Student: The target is a DUF1653 domain-containing protein: MEEIQLGIYRHYKGKEYEVLGVAHHSETLEELVVYRALYKSDDFGENALWVRPLTMFNESVQVEGKAVPRFQFISKR

The starting antibody Fv, with its heavy chain (HC) and light chain (LC) each numbered sequentially, is: VH: EVKLLESGGGLVQPGGSLKLSCAASGFTVEYSIMNWVRQAPGKGLEWIGEIIAVRGKKNYTPSLKDKFIISRDNAKNTLYLQMIKVRSEDTALYYCVRTLDEQVPGFSWGQGTLVTVSA VL: QAVVTQESALTTSPGETVTLTCRSSTGAVTMSNGANWVQEKPDHLFTGLIGGTFYRHPGVPARFSGSLIGDKAALTITGAQTEDEAIYFCALDYGVHWVFGGGTKLTVL

This is the structural model for those sequences.
């Protein structure tokens, strides 16, 4: 079971989010990270809520030959 | 209304340099992911690179890394593409492209500016 | 390096359903690849259709939909129209760079 630290994260493309918790998909039981954008999106509004499978949230991406987190923990609230 | 207007294309000799501009309106360039994409005559699309929001880190197609420099002027809300030591294969339409959101990356396209590399 | 492969050409008729596919040389296409679909019309007019695999851009007709089918991304046009005759490109995100496919020329007869 993967755990996630609640608080502020930075996406590797630069924007920041607040992780609010982990939810379960009601039919599949898949764990989904619930997080809130800390920015206004012209397309999705201010502070839009997002969900992403826990495994995808915790993925690394290759940046100039180095693995970096897709979402980097920055701070608690 | 989002608008992207490229300019600065034209005729350039092999080995020369050229700086393309993309004037943006309807959104803030500094807080957006901005991209350059090109299409050579009779060819498909090639993603050149991006400059990411706020911190401005640049990512390029690996084979193109030393040929192009992406930059922006946040005060002018403008994206730039500096072309270095151009070759004939760099002849293409060059497009300014905005990524909608990093969570759902969709593309909004400019009209393109033509660069012709000819002796 | 990753190669993104599309059908070179497809032919359909008005009212038919047609599906274009987008394959990655590195393995199955997933949600992490953020598949994008872009329409090219004469002369070199590009319009974004689908982003993030499923997201239809505002103003794009509802007949266009994005999906994952097997190990590929797909663009489906349900009830093709003559104005849908165009070249369609997909793009896949590989972390720090995007790769475009070669494009599919769709003919609507």

Tutor: Every structure and effect on binding here comes from computation, not experiment.

Student: HC R98, in CDR-H3, forms a salt bridge with target D43. Tell me if R98H compromises binding.

Tutor: It doesn't; predicted binding strengthens, making this the best design so far. H98 gives up the bridge and only grazes target D42, so the contacts don't explain the gain.

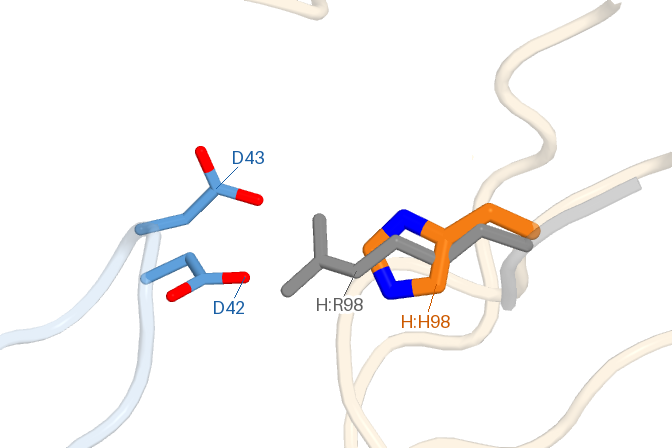
HC R98H near target D42 and D43, with the old side chain gray, the new one orange and target residues blue. Each close-up shows one of several predicted models, with close polar atoms joined by dashes; only those that persist from model to model count as bonds in the text.

Student: HC E102, in CDR-H3, hydrogen-bonds to target H11, Y17 and the K15 backbone. If the best design so far acquires E102I, which way does binding move?

Tutor: Downward, most likely. Isoleucine still lies against target H11, K13 and K15, but the hydrogen bonds vanish, suggesting that this site needs a polar group.

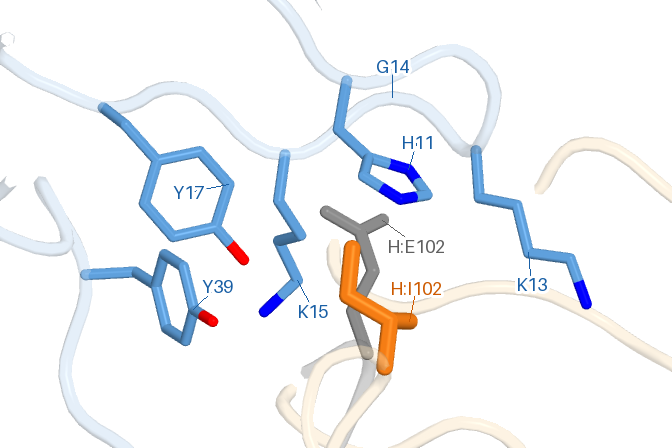
HC E102I among target H11, K13, K15 and Y17.

Student: HC F27, in CDR-H1, brushes target D42, and LC Y55, in CDR-L2, rests on target F44. Does HC F27I + LC Y55K weaken binding?

Tutor: Yes, greatly, in the prediction. I27 sits closer against D42, while K55 hardly reaches F44. Losing the aromatic pairing may be costly, though neither mutation is tested alone.

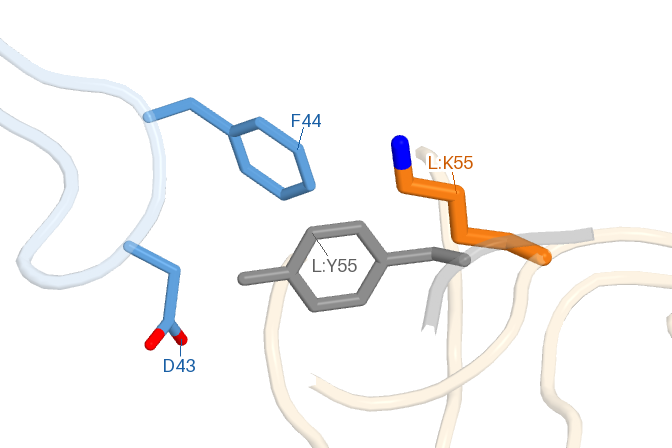
LC Y55K beside target D43 and F44.

Student: HC S32, in CDR-H1, has no stable target contact. Is binding with S32Y increased, decreased or unchanged?

Tutor: Decreased, by prediction. Tyrosine hydrogen-bonds to target D42, including its backbone, so the new contacts don't account for the decline.

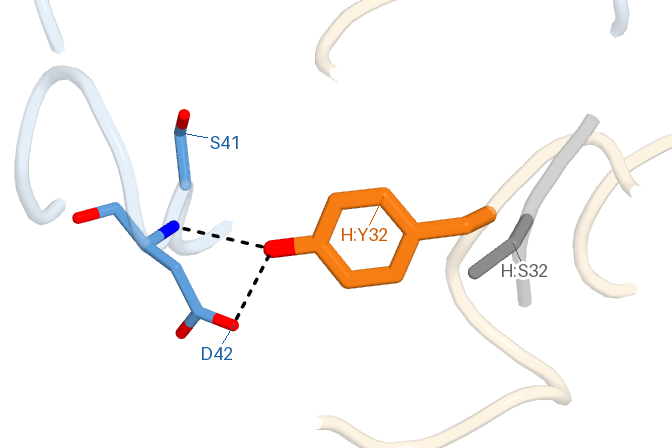
HC S32Y beside target S41 and D42.

Student: HC H98 grazes target D42, and LC G95, in CDR-L3, makes a backbone hydrogen bond to target Y12. Does HC H98I + LC G95D improve recognition?

Tutor: No, predicted recognition worsens. D95 keeps that bond, touches target V61 and forms a salt bridge with target R70, while I98 loses touch with the target. The isoleucine may be the liability, but this mutant can't separate them.

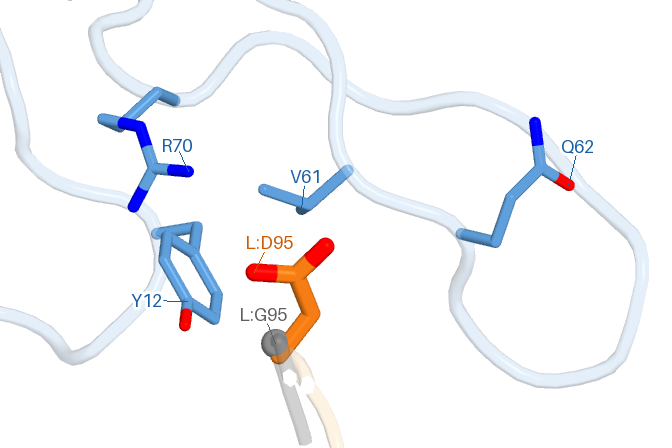
LC G95D with target Y12, V61, Q62 and R70.

Student: HC L100, in CDR-H3, leans on target D43, and LC M31, in CDR-L1, on target M56. Does HC L100Q + LC M31F compromise binding?

Tutor: Yes, modelled binding suffers. Q100 scarcely meets D43, and F31 leaves M56 to skim target R70. Either loss of packing could be responsible.

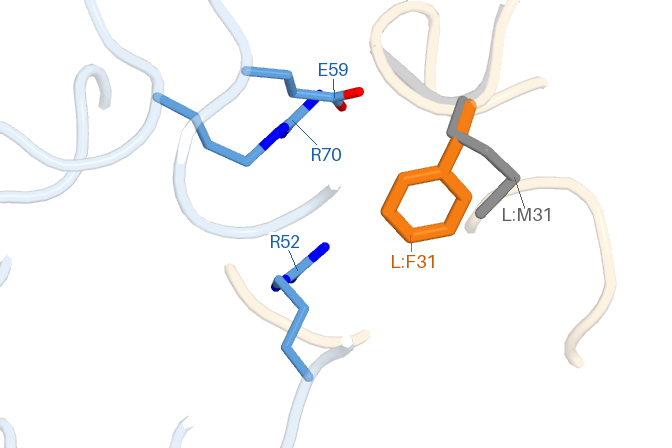
LC M31F near target R52, E59 and R70, with the old binder laid onto the new pose.

Student: HC R55, in CDR-H2, sits near the like-charged target R10, and LC G34, in CDR-L1, makes no steady contact. Where would HC R55D + LC G34Y move binding?

Tutor: Upward, most likely, and this becomes the best design so far. Y34 hydrogen-bonds to target R52 and R70. D55 has no firm partner here but removes the repulsion, so both may contribute.

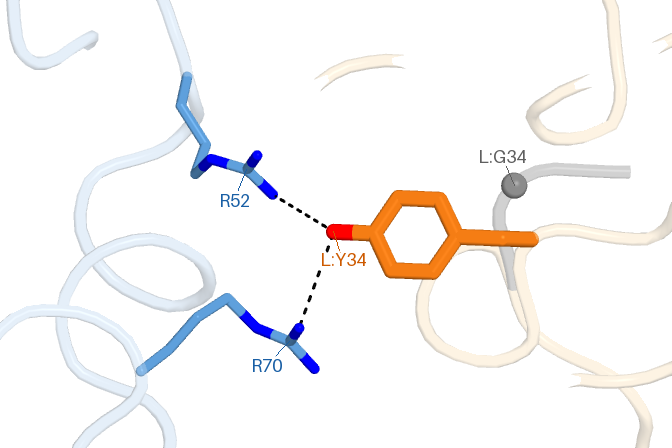
LC G34Y with target R52 and R70.

Student: With LC Y34 bonding to those arginines, does Y34L weaken binding?

Tutor: Yes, the predicted drop is large. Leucine holds on to nothing on the target, which suggests that tyrosine's reach and hydroxyl matter more than hydrophobic bulk.

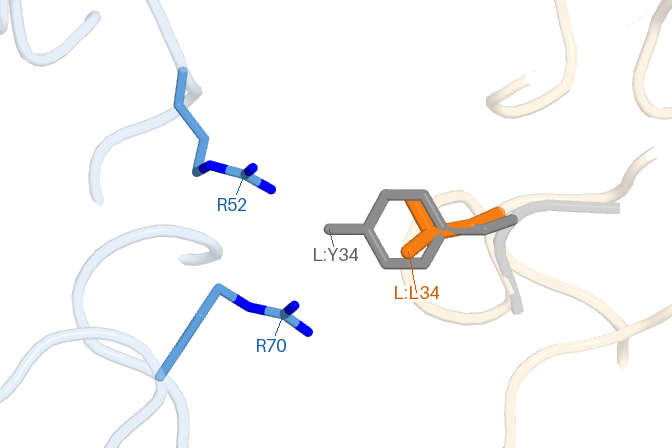
LC Y34L near target R52 and R70.

Student: HC E50, at CDR-H2, forms a salt bridge with target K13, and LC Y94, in CDR-L3, brushes target Q62. How would you classify HC E50Y + LC Y94I?

Tutor: Predicted binding is sharply decreased. Y50 merely skims Q62, I94 has no lasting contact, and backbone bonds to target K15 and Y12 disappear elsewhere. Losing the charge partner for K13 is a plausible cause, though not an isolated one.

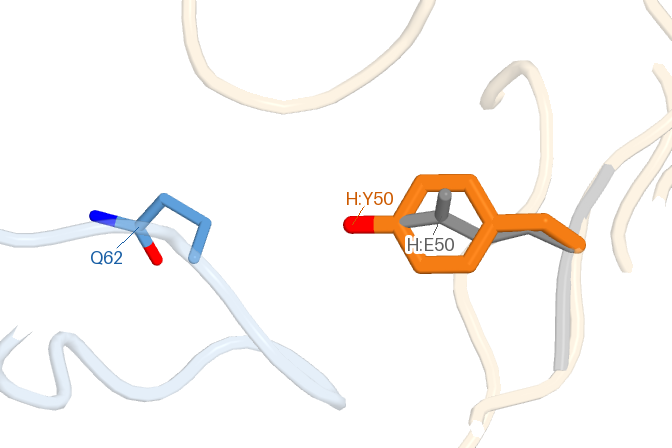
HC E50Y near target Q62, with the old binder laid onto the new pose.

Student: HC A53, in CDR-H2, lightly touches target K13 and K15, and LC S32, in CDR-L1, hydrogen-bonds to target E59. Does HC A53E + LC S32W improve recognition?

Tutor: No, it is expected to worsen. E53 bonds to the K15 backbone, and W32 settles against target R52 and M56. However, the E59 bond goes, as does the one from LC Y34 to R52, so tryptophan may crowd a useful neighbour.

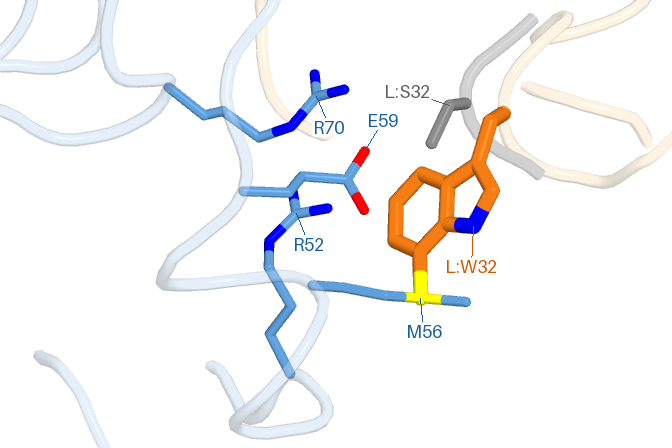
LC S32W among target R52, M56, E59 and R70.

Student: HC E102 bonds to target H11 and Y17, and its neighbour Q103 to target Y17, Y35 and R52. Tell me if HC E102I + Q103E compromises binding.

Tutor: Yes, in the model it does. E103 keeps the tyrosine bonds and forms a salt bridge with R52, but I102 again loses its hydrogen bonds. Since E102I is unfavorable alone, Q103E itself remains hard to judge.

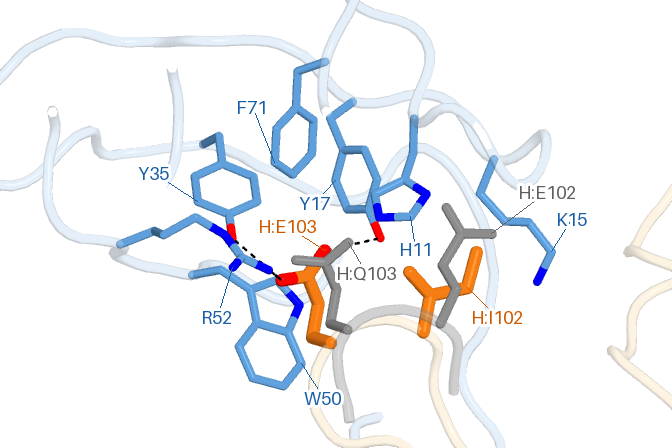
HC E102I + Q103E with target H11, K15, Y17, Y35, W50 and R52.

Student: HC I33, in CDR-H1, lies against target K13, which HC E50 pairs with. Which direction does binding take with HC I33L + E50N?

Tutor: Steeply downward, most likely. Neither replacement engages the target, and HC I52 also loses K13. LC D93 picks up a salt bridge to that lysine, apparently too little to replace its original surroundings.

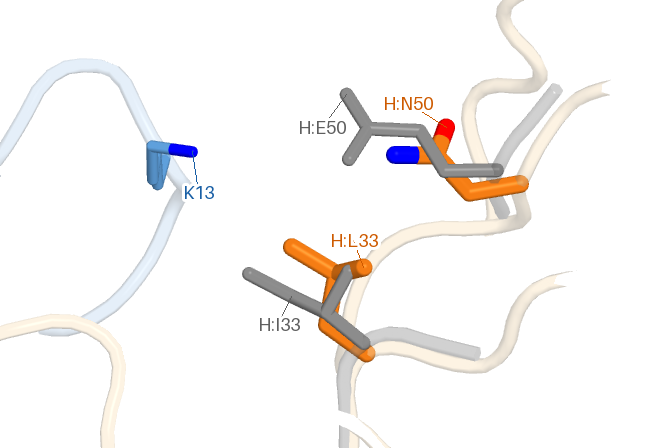
HC I33L + E50N around target K13.

Student: Besides its hydrogen bonds, HC Q103 nestles against target Y17, Y35 and W50. Does Q103M weaken binding?

Tutor: Yes, computed binding falls. Methionine keeps that packing and adds target H11 and F71, but loses the hydrogen bonds. This aromatic pocket seems to want a polar tip.

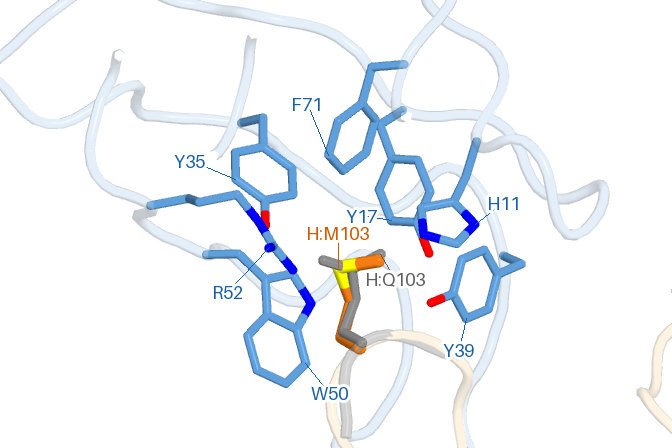
HC Q103M among target H11, Y17, Y35, W50, R52 and F71.

Student: HC L100 now only brushes target D43. Is binding with L100H increased, decreased or unchanged?

Tutor: Decreased, the model says. Histidine gains a hydrogen bond to D43, so the contacts offer no clear explanation.

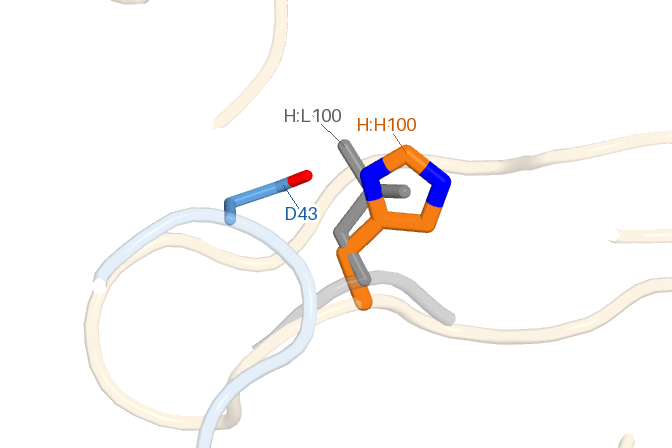
HC L100H beside target D43.

Student: HC F107, in CDR-H3, has no steady target contact, while LC Y34 bonds to target R52 and R70. Does HC F107L + LC Y34G improve recognition?

Tutor: No, predicted recognition is much worse. Neither new residue reaches the target. As with Y34L, losing the arginine bonds probably hurts, although F107L may add to the cost.

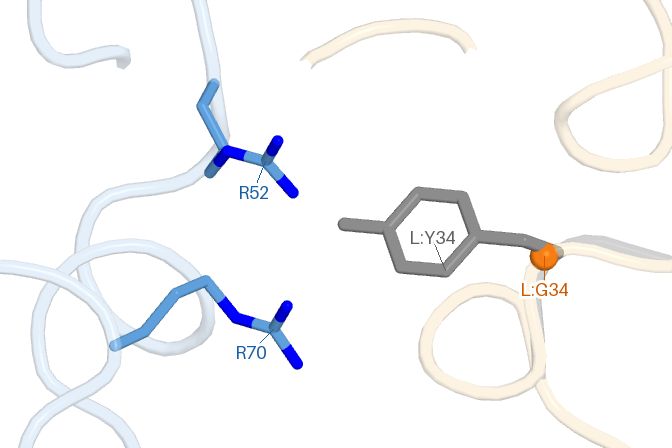
LC Y34G near target R52 and R70.

Student: HC H98 still grazes target D42, and the LC G95 backbone bonds to target Y12. Does HC H98R + LC G95D compromise binding?

Tutor: No, it is predicted to strengthen it, and becomes the best design so far. R98 restores the salt bridge to target D43. D95 retains Y12 and adds contact with target V61 and a hydrogen bond to the target Q62 backbone. Histidine beats arginine in the starting design, so the gain may come from D95 or depend on the combination.

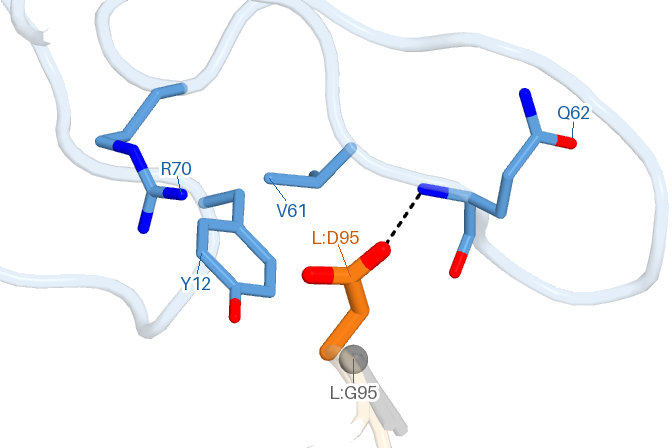
LC G95D with target Y12, V61, Q62 and R70.

Student: HC T99, in CDR-H3, and LC W98, in CDR-L3, have no stable target contacts. Where would HC T99E + LC W98L move binding?

Tutor: Downward, most likely. Neither replacement engages the target, yet HC I33, D101 and E102 lose contacts with target K13, S41 and Y17, respectively. The original residues may support the binding loops.

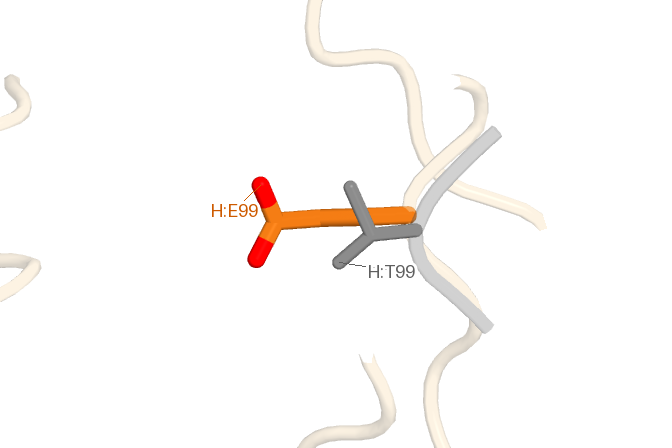
HC T99E, with no target residue close enough to be drawn.

Student: Which design is best overall?

Tutor: The one carrying HC R55D + LC G34Y + LC G95D, with HC R98 restored. Its predicted binding is far better than the start's, and its interface is modelled confidently. In it, HC D55 forms a salt bridge with target R10, and LC Y34 bonds to target R52 and rests on target M56.

Its sequence is: VH: EVKLLESGGGLVQPGGSLKLSCAASGFTVEYSIMNWVRQAPGKGLEWIGEIIAVDGKKNYTPSLKDKFIISRDNAKNTLYLQMIKVRSEDTALYYCVRTLDEQVPGFSWGQGTLVTVSA VL: QAVVTQESALTTSPGETVTLTCRSSTGAVTMSNYANWVQEKPDHLFTGLIGGTFYRHPGVPARFSGSLIGDKAALTITGAQTEDEAIYFCALDYDVHWVFGGGTKLTVL

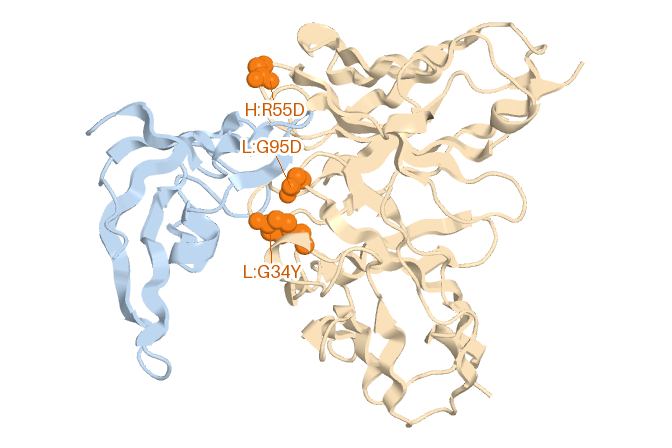
The final complex, with the target pale blue, the binder pale orange and side chains that differ from the start as orange spheres.

Student: What does this target want from a binder?

Tutor: The predictions favor hydrogen-bonding side chains at HC E102 and Q103, facing target H11, Y17, Y35 and R52, and a tyrosine at LC 34 reaching R52. They favor keeping HC E50 and I33 around target K13, pairing its charge and covering its chain.

With less certainty, since these change only in pairs, they favor aspartates at HC 55 and LC 95, aromatic LC Y55 against target F44, LC M31 against target M56, and small, polar LC S32 beside target E59.

They discourage hydrophobic replacements for the polar anchors and call for care with loop residues that never touch the target. An extra hydrogen bond to target D42 or D43 is not enough by itself: HC S32Y and L100H each add such bonding, yet both lower predicted binding.